Side-chain swaps in a nanobody against an ArsR/SmtB family transcription factor

The target was an ArsR/SmtB family transcription factor from Facklamia lactis: MNYEKLSDTLKSIADPNRLQIIELLSCGGLKACEILEFFNFSQPTLSYHMKVLCSEDLVHKSKEGRWIFYTLNEDKIAEIDSHLHQIFTKDKDHCLCDPIIKQRKKEKSND

The starting binder was a nanobody, numbered sequentially along its chain: QVQLVESGGGLVQPGRSLRLSCAASGYEDIIAAMAWYRQAPGKQRELVASILRLGRTAYADSVKGRFTISRDNGKNTVYLQMNSLKPEDTAVYYCNVKIKKYWGQGTQVTVSS

Predicted complex (target, then binder):
Amino acid sequence: MNYEKLSDTLKSIADPNRLQIIELLSCGGLKACEILEFFNFSQPTLSYHMKVLCSEDLVHKSKEGRWIFYTLNEDKIAEIDSHLHQIFTKDKDHCLCDPIIKQRKKEKSND
Amino acid sequence: QVQLVESGGGLVQPGRSLRLSCAASGYEDIIAAMAWYRQAPGKQRELVASILRLGRTAYADSVKGRFTISRDNGKNTVYLQMNSLKPEDTAVYYCNVKIKKYWGQGTQVTVSS
């Protein structure tokens, strides 16, 4: 995965409804009708959101008899989570400012 | 694995209030979706109210304005405040987590004179 692909994936989840759909699916695979119980939108609207999520490989669609099921791609979710965690983590050990700040304090107090 | 402990049901007169609670245990993370369902005799189980981790709620039309769902994420506990109770609210109320996967044993709510 690169920054461009990660950005495309993040854009697909940057929607309040799609964030909530992903959170619902963390409970396990769900039928379309079960997802709809938690939203005020229509089945065509759900289908649109699921197409967006499937296109970024975040959600897998499968058919079992007459039912359509959606499941999270847990490997993809874990990959994104890891990249975001690394991006958001402050790297105190490589902060150049800390040595410079300590040196400036020492010089000021000697004066 | 998940264990659900329900409380708060009972017999009440019309117009009174009850508060149901359900604590989930045996689960390490904050539960994403919690809900209350109910089943009256001879009827199918129906969703009463649901709540997501960050507070999105949904209600059956028959209870909007009278019932309020809430949760305490630190305790993985879901509550149902039932105000202005009517005889048609009489049912067994079931706590549900993980969207129809784990169910409590149910608590009876009876509204009658």
């Amino acid at each position: 995965m690169n920054y461009e692909k990660l950005s495309d994936t993040l854009k697909s989840i940057a929607d309040p409804n799609r964030l909530q759909i992903i959170e619902l699916l963390s409970c396990g695979g769900l039928k379309a009708c079960e997802i709809l119980e938690f939203f005020n939108f229509s089945q065509p609207t759900l289908s649109y959101h699921m197409k967006v999520l499937c296109s970024e490989d975040l959600v897998h669609k499968s058919k079992e008899g007459r039912w359509i099921f959606y499941t999270l791609n847990e490997d993809k979710i874990a990959e994104i989570d890891s990249h975001l965690h690394q991006i958001f983590t402050k790297d105190k050990d490589h902060c150049l400012c800390d040595p410079i700040i300590k040196q400036r304090k020492k010089e000021k107090s000697n004066d | 694995q998940v264990q659900l402990v329900e409380s708060g049901g009972g017999l009440v007169q019309p117009g009174r209030s009850l508060r149901l609670s359900c604590a989930a245990s045996g689960y390490e993370d904050i539960i994403a979706a919690m809900a209350w369902y109910r089943q009256a005799p001879g009827k199918q189980r129906e969703l009463v109210a649901s709540i997501l981790r960050l507070g999105r709620t949904a209600y059956a039309d028959s209870v909007k304005g009278r019932f309020t769902i809430s949760r305490d994420n630190g305790k993985n506990t879901v509550y149902l405040q039932m105000n202005s109770l009517k005889p048609e609210d009489t049912a067994v109320y079931y706590c549900n987590v993980k969207i129809k996967k784990y169910w409590g044993q149910g608590t009876q709510v009876t509204v009658s004179s």

Every structure and binding effect described here was predicted by computation rather than measured.

1. The first variant was A32H+A33L, and predicted binding improved. In the binder's CDR1, A32 had rested against target E23; histidine kept that contact and added hydrogen bonds to target E23 and S26. A33 had only grazed target L24 and C27, whereas the longer leucine reached target F38. Binder L47 also gained contact with target F38, and binder L52 with target E23. The larger side chains probably filled space that the alanines had left empty, though neither could be credited alone. This variant became the current lead.

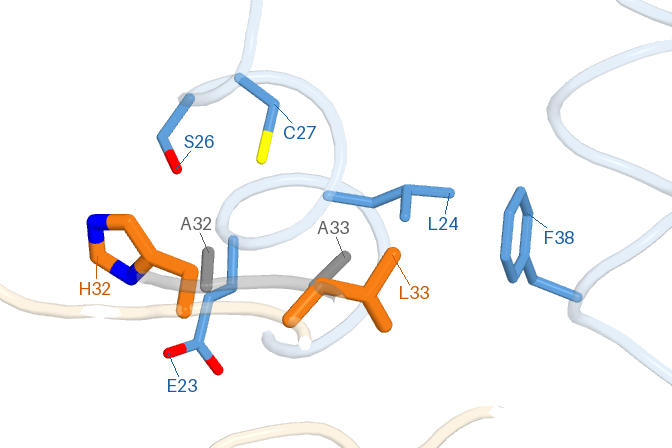
A32H+A33L, with old side chains in gray, new ones in orange and target E23, L24, S26, C27 and F38 in blue. In every panel, a dashed line is a polar contact in that particular model; the description keeps to bonds found in a majority of the models.

2. With S50T+R56V+A58V, predicted affinity worsened. In the current lead's CDR2, S50 and A58 lay against target F38, while R56 touched target Q20 and F39 and hydrogen-bonded to Q20 and the F38 backbone. The variant could not be placed reliably on the target, so its contacts offered no explanation, and it was dropped.

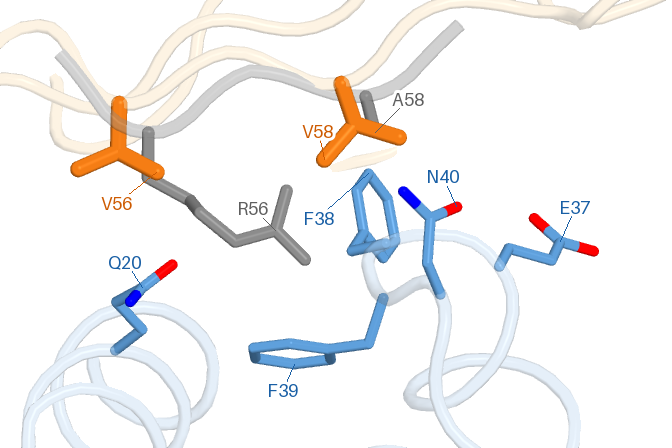
R56V and A58V beside target Q20, E37, F38, F39 and N40.

3. For L52Y+R53H+I99V, the prediction was much weaker binding than the current lead's. Binder L52 had touched target Q20 and E23, R53 had formed a salt bridge with E23, and I99 in CDR3 had nestled among target L24, C27, L30 and F38. No dependable structure emerged. Losing the positive charge, shortening the hydrophobic side chain or adding tyrosine's hydroxyl could each have contributed.

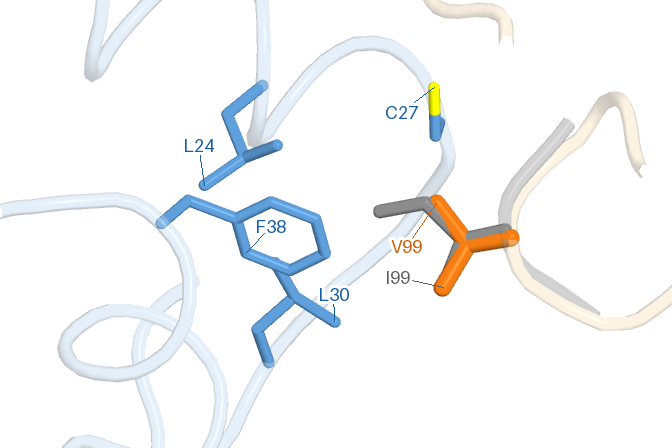
I99V, overlaid on the earlier design's pose, with target L24, C27, L30 and F38.

4. L33I+L52F+A58N in the binder strengthened modelled binding. I33 held on to target F38 and F52 to target Q20 and E23, and both now reached target L24. N58 stayed against target F38, and its amide added hydrogen bonds to target N40 and the E37 backbone. Fuller burial of L24 and the new polar links were both plausible sources of the gain. All three swaps entered the current lead.

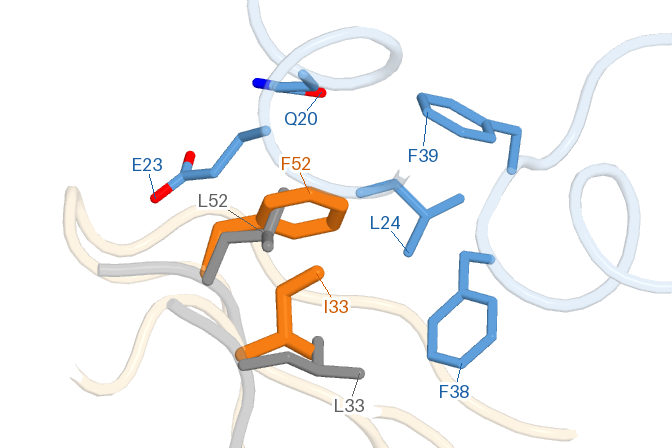
L52F and L33I near target Q20, E23, L24, F38 and F39.

5. The next variant was N58D+I99V, and predicted binding worsened. Binder D58 lost the hydrogen bonds to target E37 and N40 and only skimmed the surface. Unlike asparagine, a charged aspartate side chain cannot donate a hydrogen bond, and the acidic E37 may have repelled it. Binder V99 still met target C27, L30 and F38 but fell short of L24. Either loss could have mattered, and neither swap was kept.

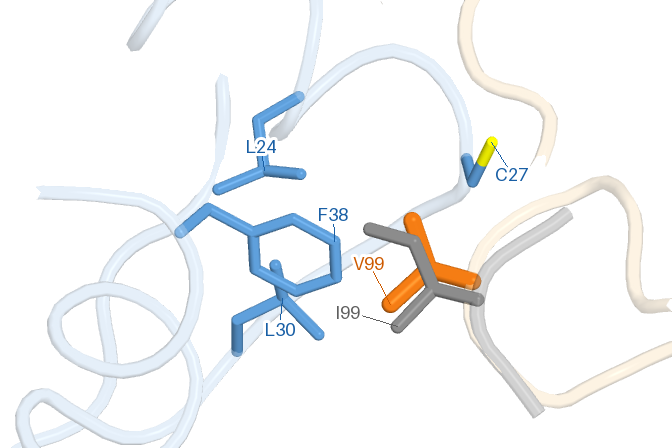
I99V among target L24, C27, L30 and F38.

6. With F52Y+K98D, computed affinity fell sharply. Binder F52 had covered target Q20, E23 and L24, while K98 in CDR3 had hardly reached target C27. The variant's placement was too uncertain to read new contacts. A hydroxyl near hydrophobic L24, or an added negative charge near an already acidic site, might have been responsible.

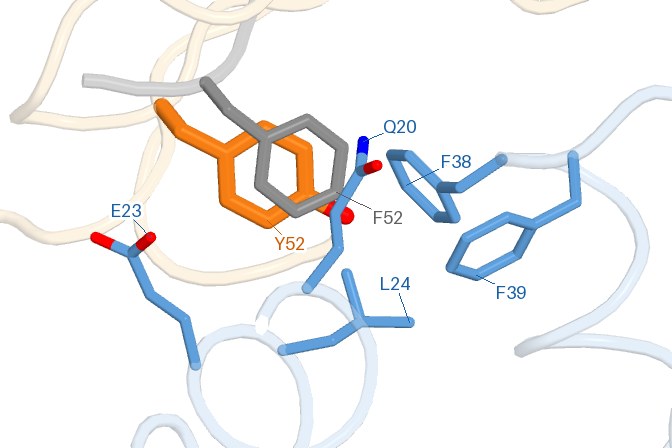
F52Y with target Q20, E23, L24, F38 and F39.

7. For I33V+F52P+R53K, binding was predicted to be far weaker than the current lead's. Binder I33 and F52 had both leaned on target L24, whereas R53 by now only brushed target E23. No trustworthy pose was found. Valine and proline offered less hydrophobic surface, and proline might also have distorted CDR2.

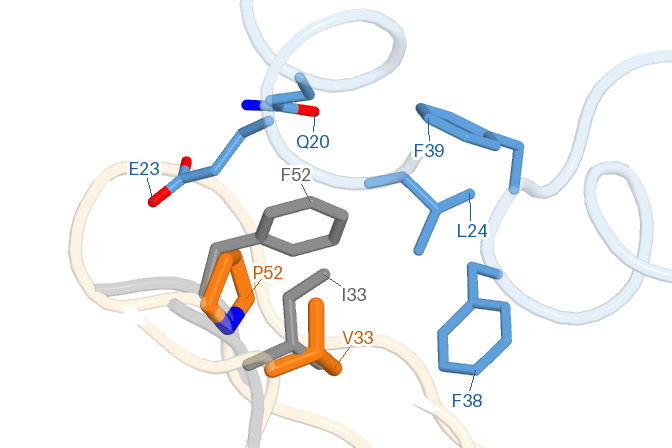
F52P and I33V, overlaid on the earlier design's pose, with target Q20, E23, L24, F38 and F39.

8. R56V in the binder left predicted binding about the same. Arginine had hydrogen-bonded to target Q20 and lain against Q20 and F39; valine kept only the packing against Q20. The extra contacts were apparently worth little, perhaps because holding a long, flexible side chain in place has its own cost. The current lead retained R56.

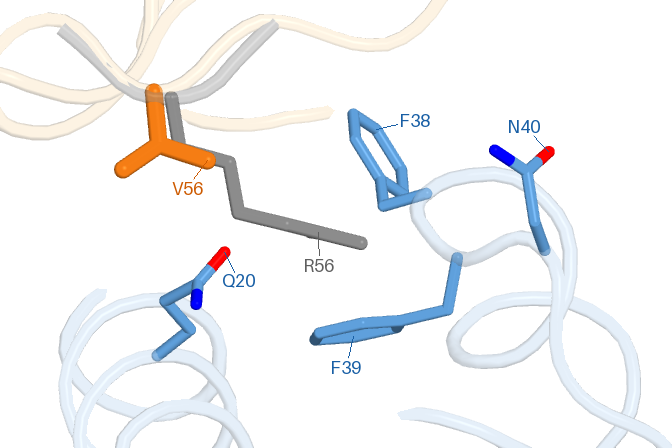
R56V beside target Q20, F38, F39 and N40.

9. The reversion F52L came next, and modelled binding worsened. Leucine still met target Q20 and E23 but missed L24, and binder I33 lost its hold on L24 too. A new contact between binder H32 and target S26 did not compensate. This single swap supported keeping phenylalanine, probably because its broad ring helped cover L24.

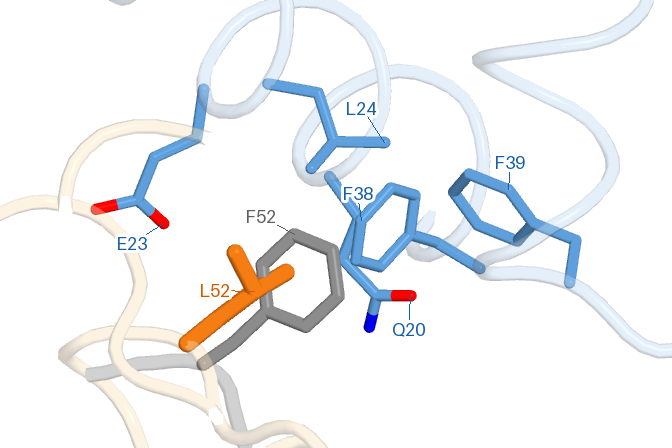
F52L near target Q20, E23, L24, F38 and F39.

10. With S50R, predicted affinity dropped steeply. The binder's small serine had sat directly against target F38, and the arginine variant had no reliable pose. There was probably too little room beside that ring for a long, charged side chain, and S50 stayed.

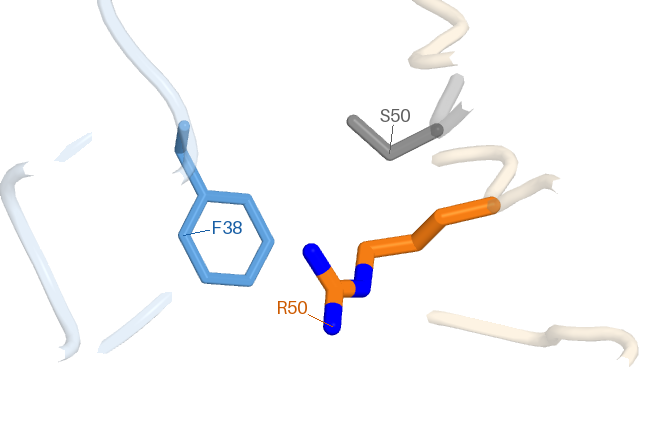
S50R beside target F38.

11. For K98N, the prediction was better binding than the current lead's. Lysine had scarcely touched target C27, but the shorter, neutral asparagine settled against it, and binder H32 gained packing with target S26 and C27. The swap seemed to let CDR3 and CDR1 fit more closely around this part of the target helix. It was carried into the current lead.

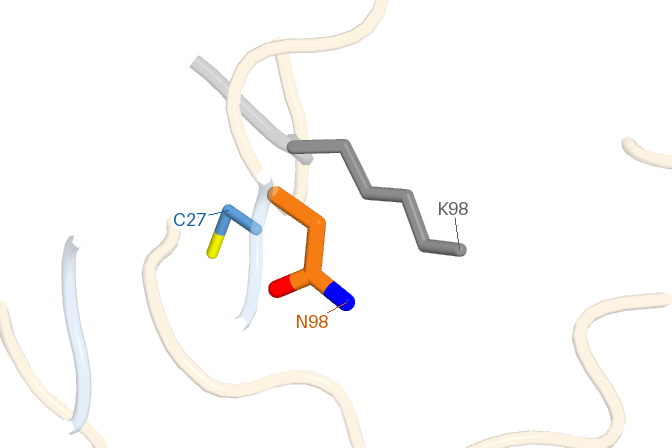
K98N beside target C27.

12. R53Q+N98K+I99D in the binder greatly weakened computed binding. Q53 was as marginal to target E23 as arginine had been. Restoring K98 loosened the contact with target C27, and binder H32 lost its recent gains. Binder D99 made no lasting contact where isoleucine had met target L24, C27, L30 and F38. Burying a carboxylate in that hydrophobic patch would be costly, making I99D a likely contributor alongside the reversion.

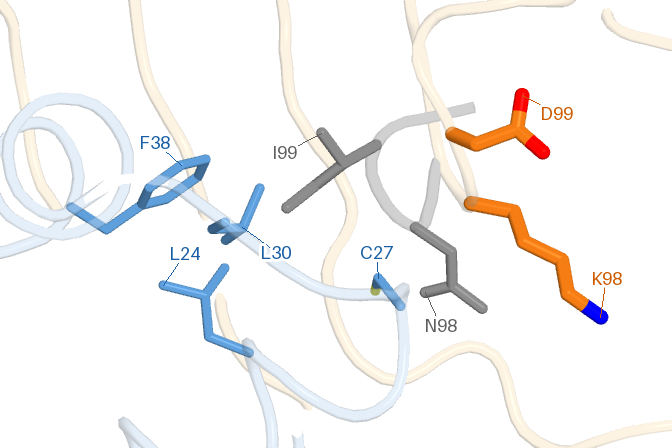
I99D and N98K with target L24, C27, L30 and F38.

13. The following variant was I33S, and predicted binding became much worse. In the current lead, isoleucine lay against target L24, C27 and F38; serine held no stable contact. Binder N58 also lost target F39, although binder R56 picked up target P16. A small polar side chain seemed unable to replace the hydrophobic bulk at position 33.

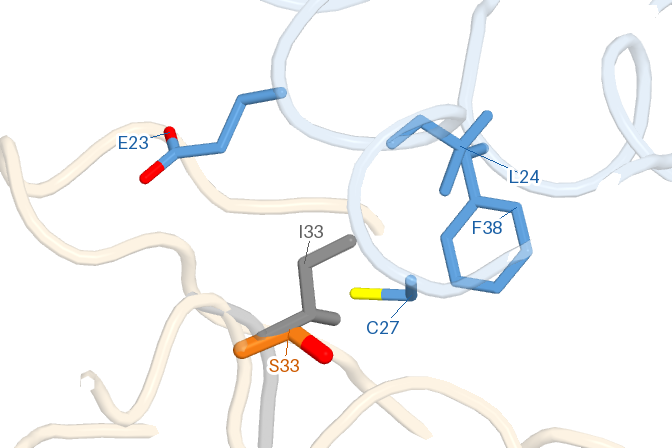
I33S near target E23, L24, C27 and F38.

14. With F52Y+R53T+I99V, expected affinity declined. Binder T53 gained packing and a hydrogen bond with target E23. However, Y52 lost target L24 and F38, V99 lost target L24 and L30, and binder R56 no longer hydrogen-bonded to target Q20. The new polar contact apparently could not make up for these mostly hydrophobic losses.

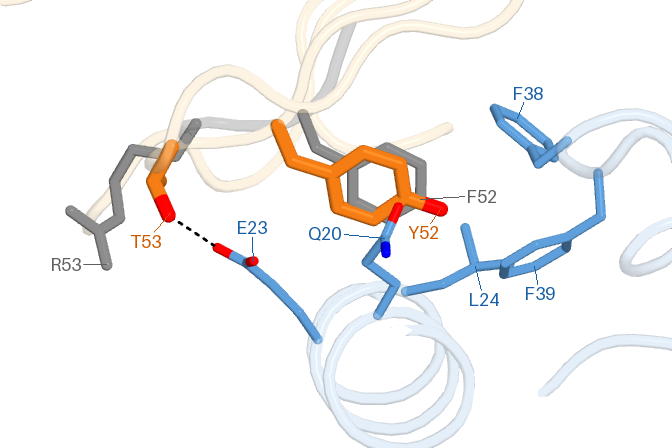
F52Y and R53T with target Q20, E23, L24, F38 and F39.

15. For N58V, predicted binding was essentially level with the current lead, which kept N58. Valine remained against target F38 but gave up target F39 and the hydrogen bond to the E37 backbone, and binder F52 slipped off F38. Those contacts thus appeared dispensable. With valine tolerated separately at 56 and 58, suspicion for the second variant fell on S50T, though it was never tested alone.

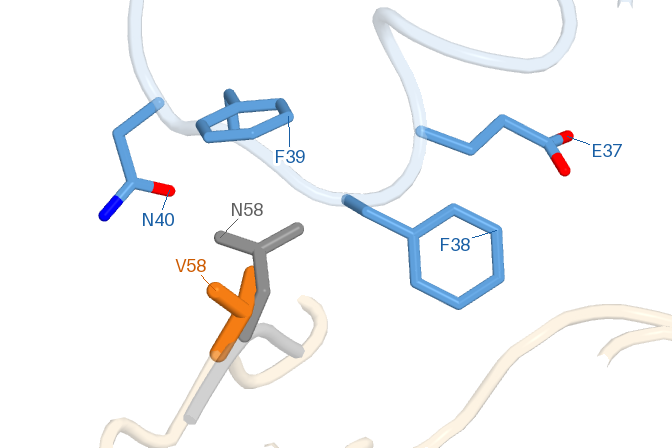
N58V beside target E37, F38, F39 and N40.

16. H32N+I33R+N58F in the binder severely weakened modelled binding. H32 had engaged target E23, S26 and C27, I33 the hydrophobic patch, and N58 the target stretch from E37 to F39. The variant gave no credible pose to compare. Placing a charged arginine against that patch was one plausible cause, but the other swaps could not be cleared.

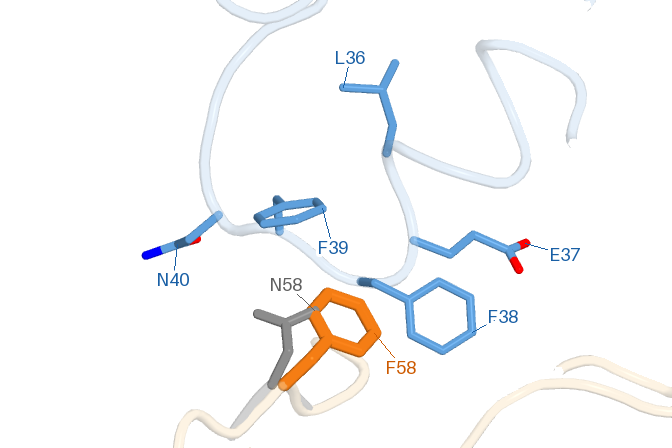
N58F, overlaid on the earlier design's pose, with target L36, E37, F38, F39 and N40.

17. Next came I33L+R53F+R56G, and predicted binding improved. Binder L33 kept target F38 but lost L24 and C27. F53 hydrogen-bonded to target E23 through its own backbone, while G56 gave up arginine's hydrogen bonds to target N17 and Q20. Binder F52 traded target F38 for F39, and binder H32 lost its hydrogen bond to E23. With so much lost, the contacts did not readily explain the gain; CDR2 may have adopted a more favorable shape. The variant became the current lead.

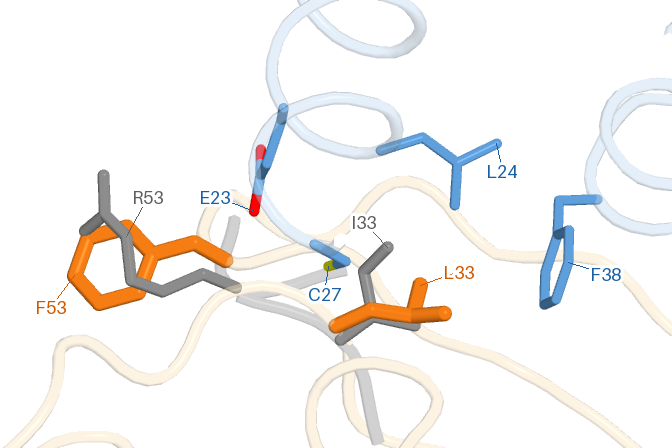
I33L and R53F near target E23, L24, C27 and F38.

18. With F52H, computed affinity fell far below the current lead's. The binder's phenylalanine had spanned target Q20, E23, L24 and F39, and the histidine variant could not be positioned with confidence. Its smaller, more polar ring was probably a poor match for L24 and F39, and F52 was retained.

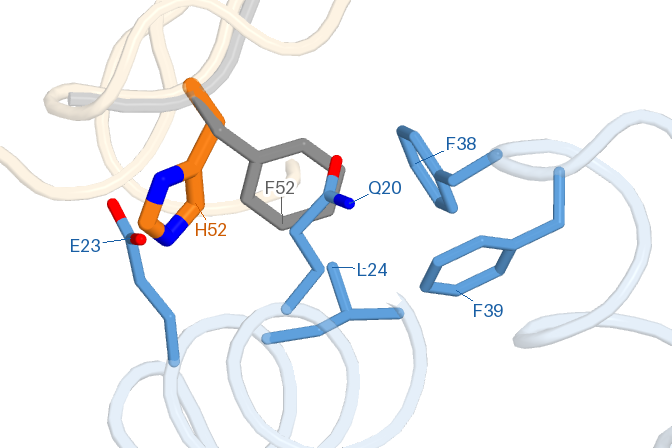
F52H, overlaid on the earlier design's pose, with target Q20, E23, L24, F38 and F39.

The best design overall was variant 17, which carried A32H+A33L+L52F+R53F+R56G+A58N+K98N and was predicted to bind far better than the starting nanobody: QVQLVESGGGLVQPGRSLRLSCAASGYEDIIHLMAWYRQAPGKQRELVASIFFLGGTNYADSVKGRFTISRDNGKNTVYLQMNSLKPEDTAVYYCNVNIKKYWGQGTQVTVSS

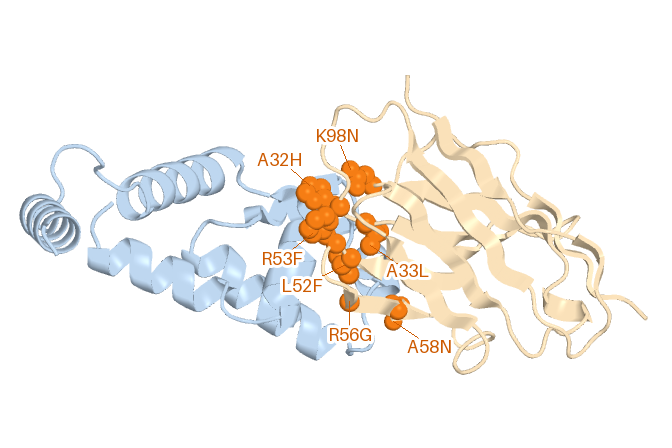
The final complex, with the target in pale blue, the binder in pale orange and side chains that differ from the start as orange spheres.

The predictions favored, above all, hydrophobic cover for target L24, C27, L30 and F38, supplied by binder positions 33, 52 and 99. Position 33 did best with leucine or isoleucine, and position 52 with phenylalanine, which beat leucine and histidine in single swaps. Isoleucine looked best at 99, although its replacements always came with other swaps. Around this core, they favored a small serine at 50 against target F38 and asparagine over lysine at 98 against target C27. Binder H32 lay along target E23, S26 and C27, and the unvaried framework residue L47 against target E37 and F38.

Binder positions 56 and 58 were more forgiving, and the best design did without a salt bridge from position 53. The predictions argued against serine at 33 and arginine at 50 and, less directly, against arginine at 33, tyrosine or proline at 52, valine at 99, and aspartate at 58, 98 or 99.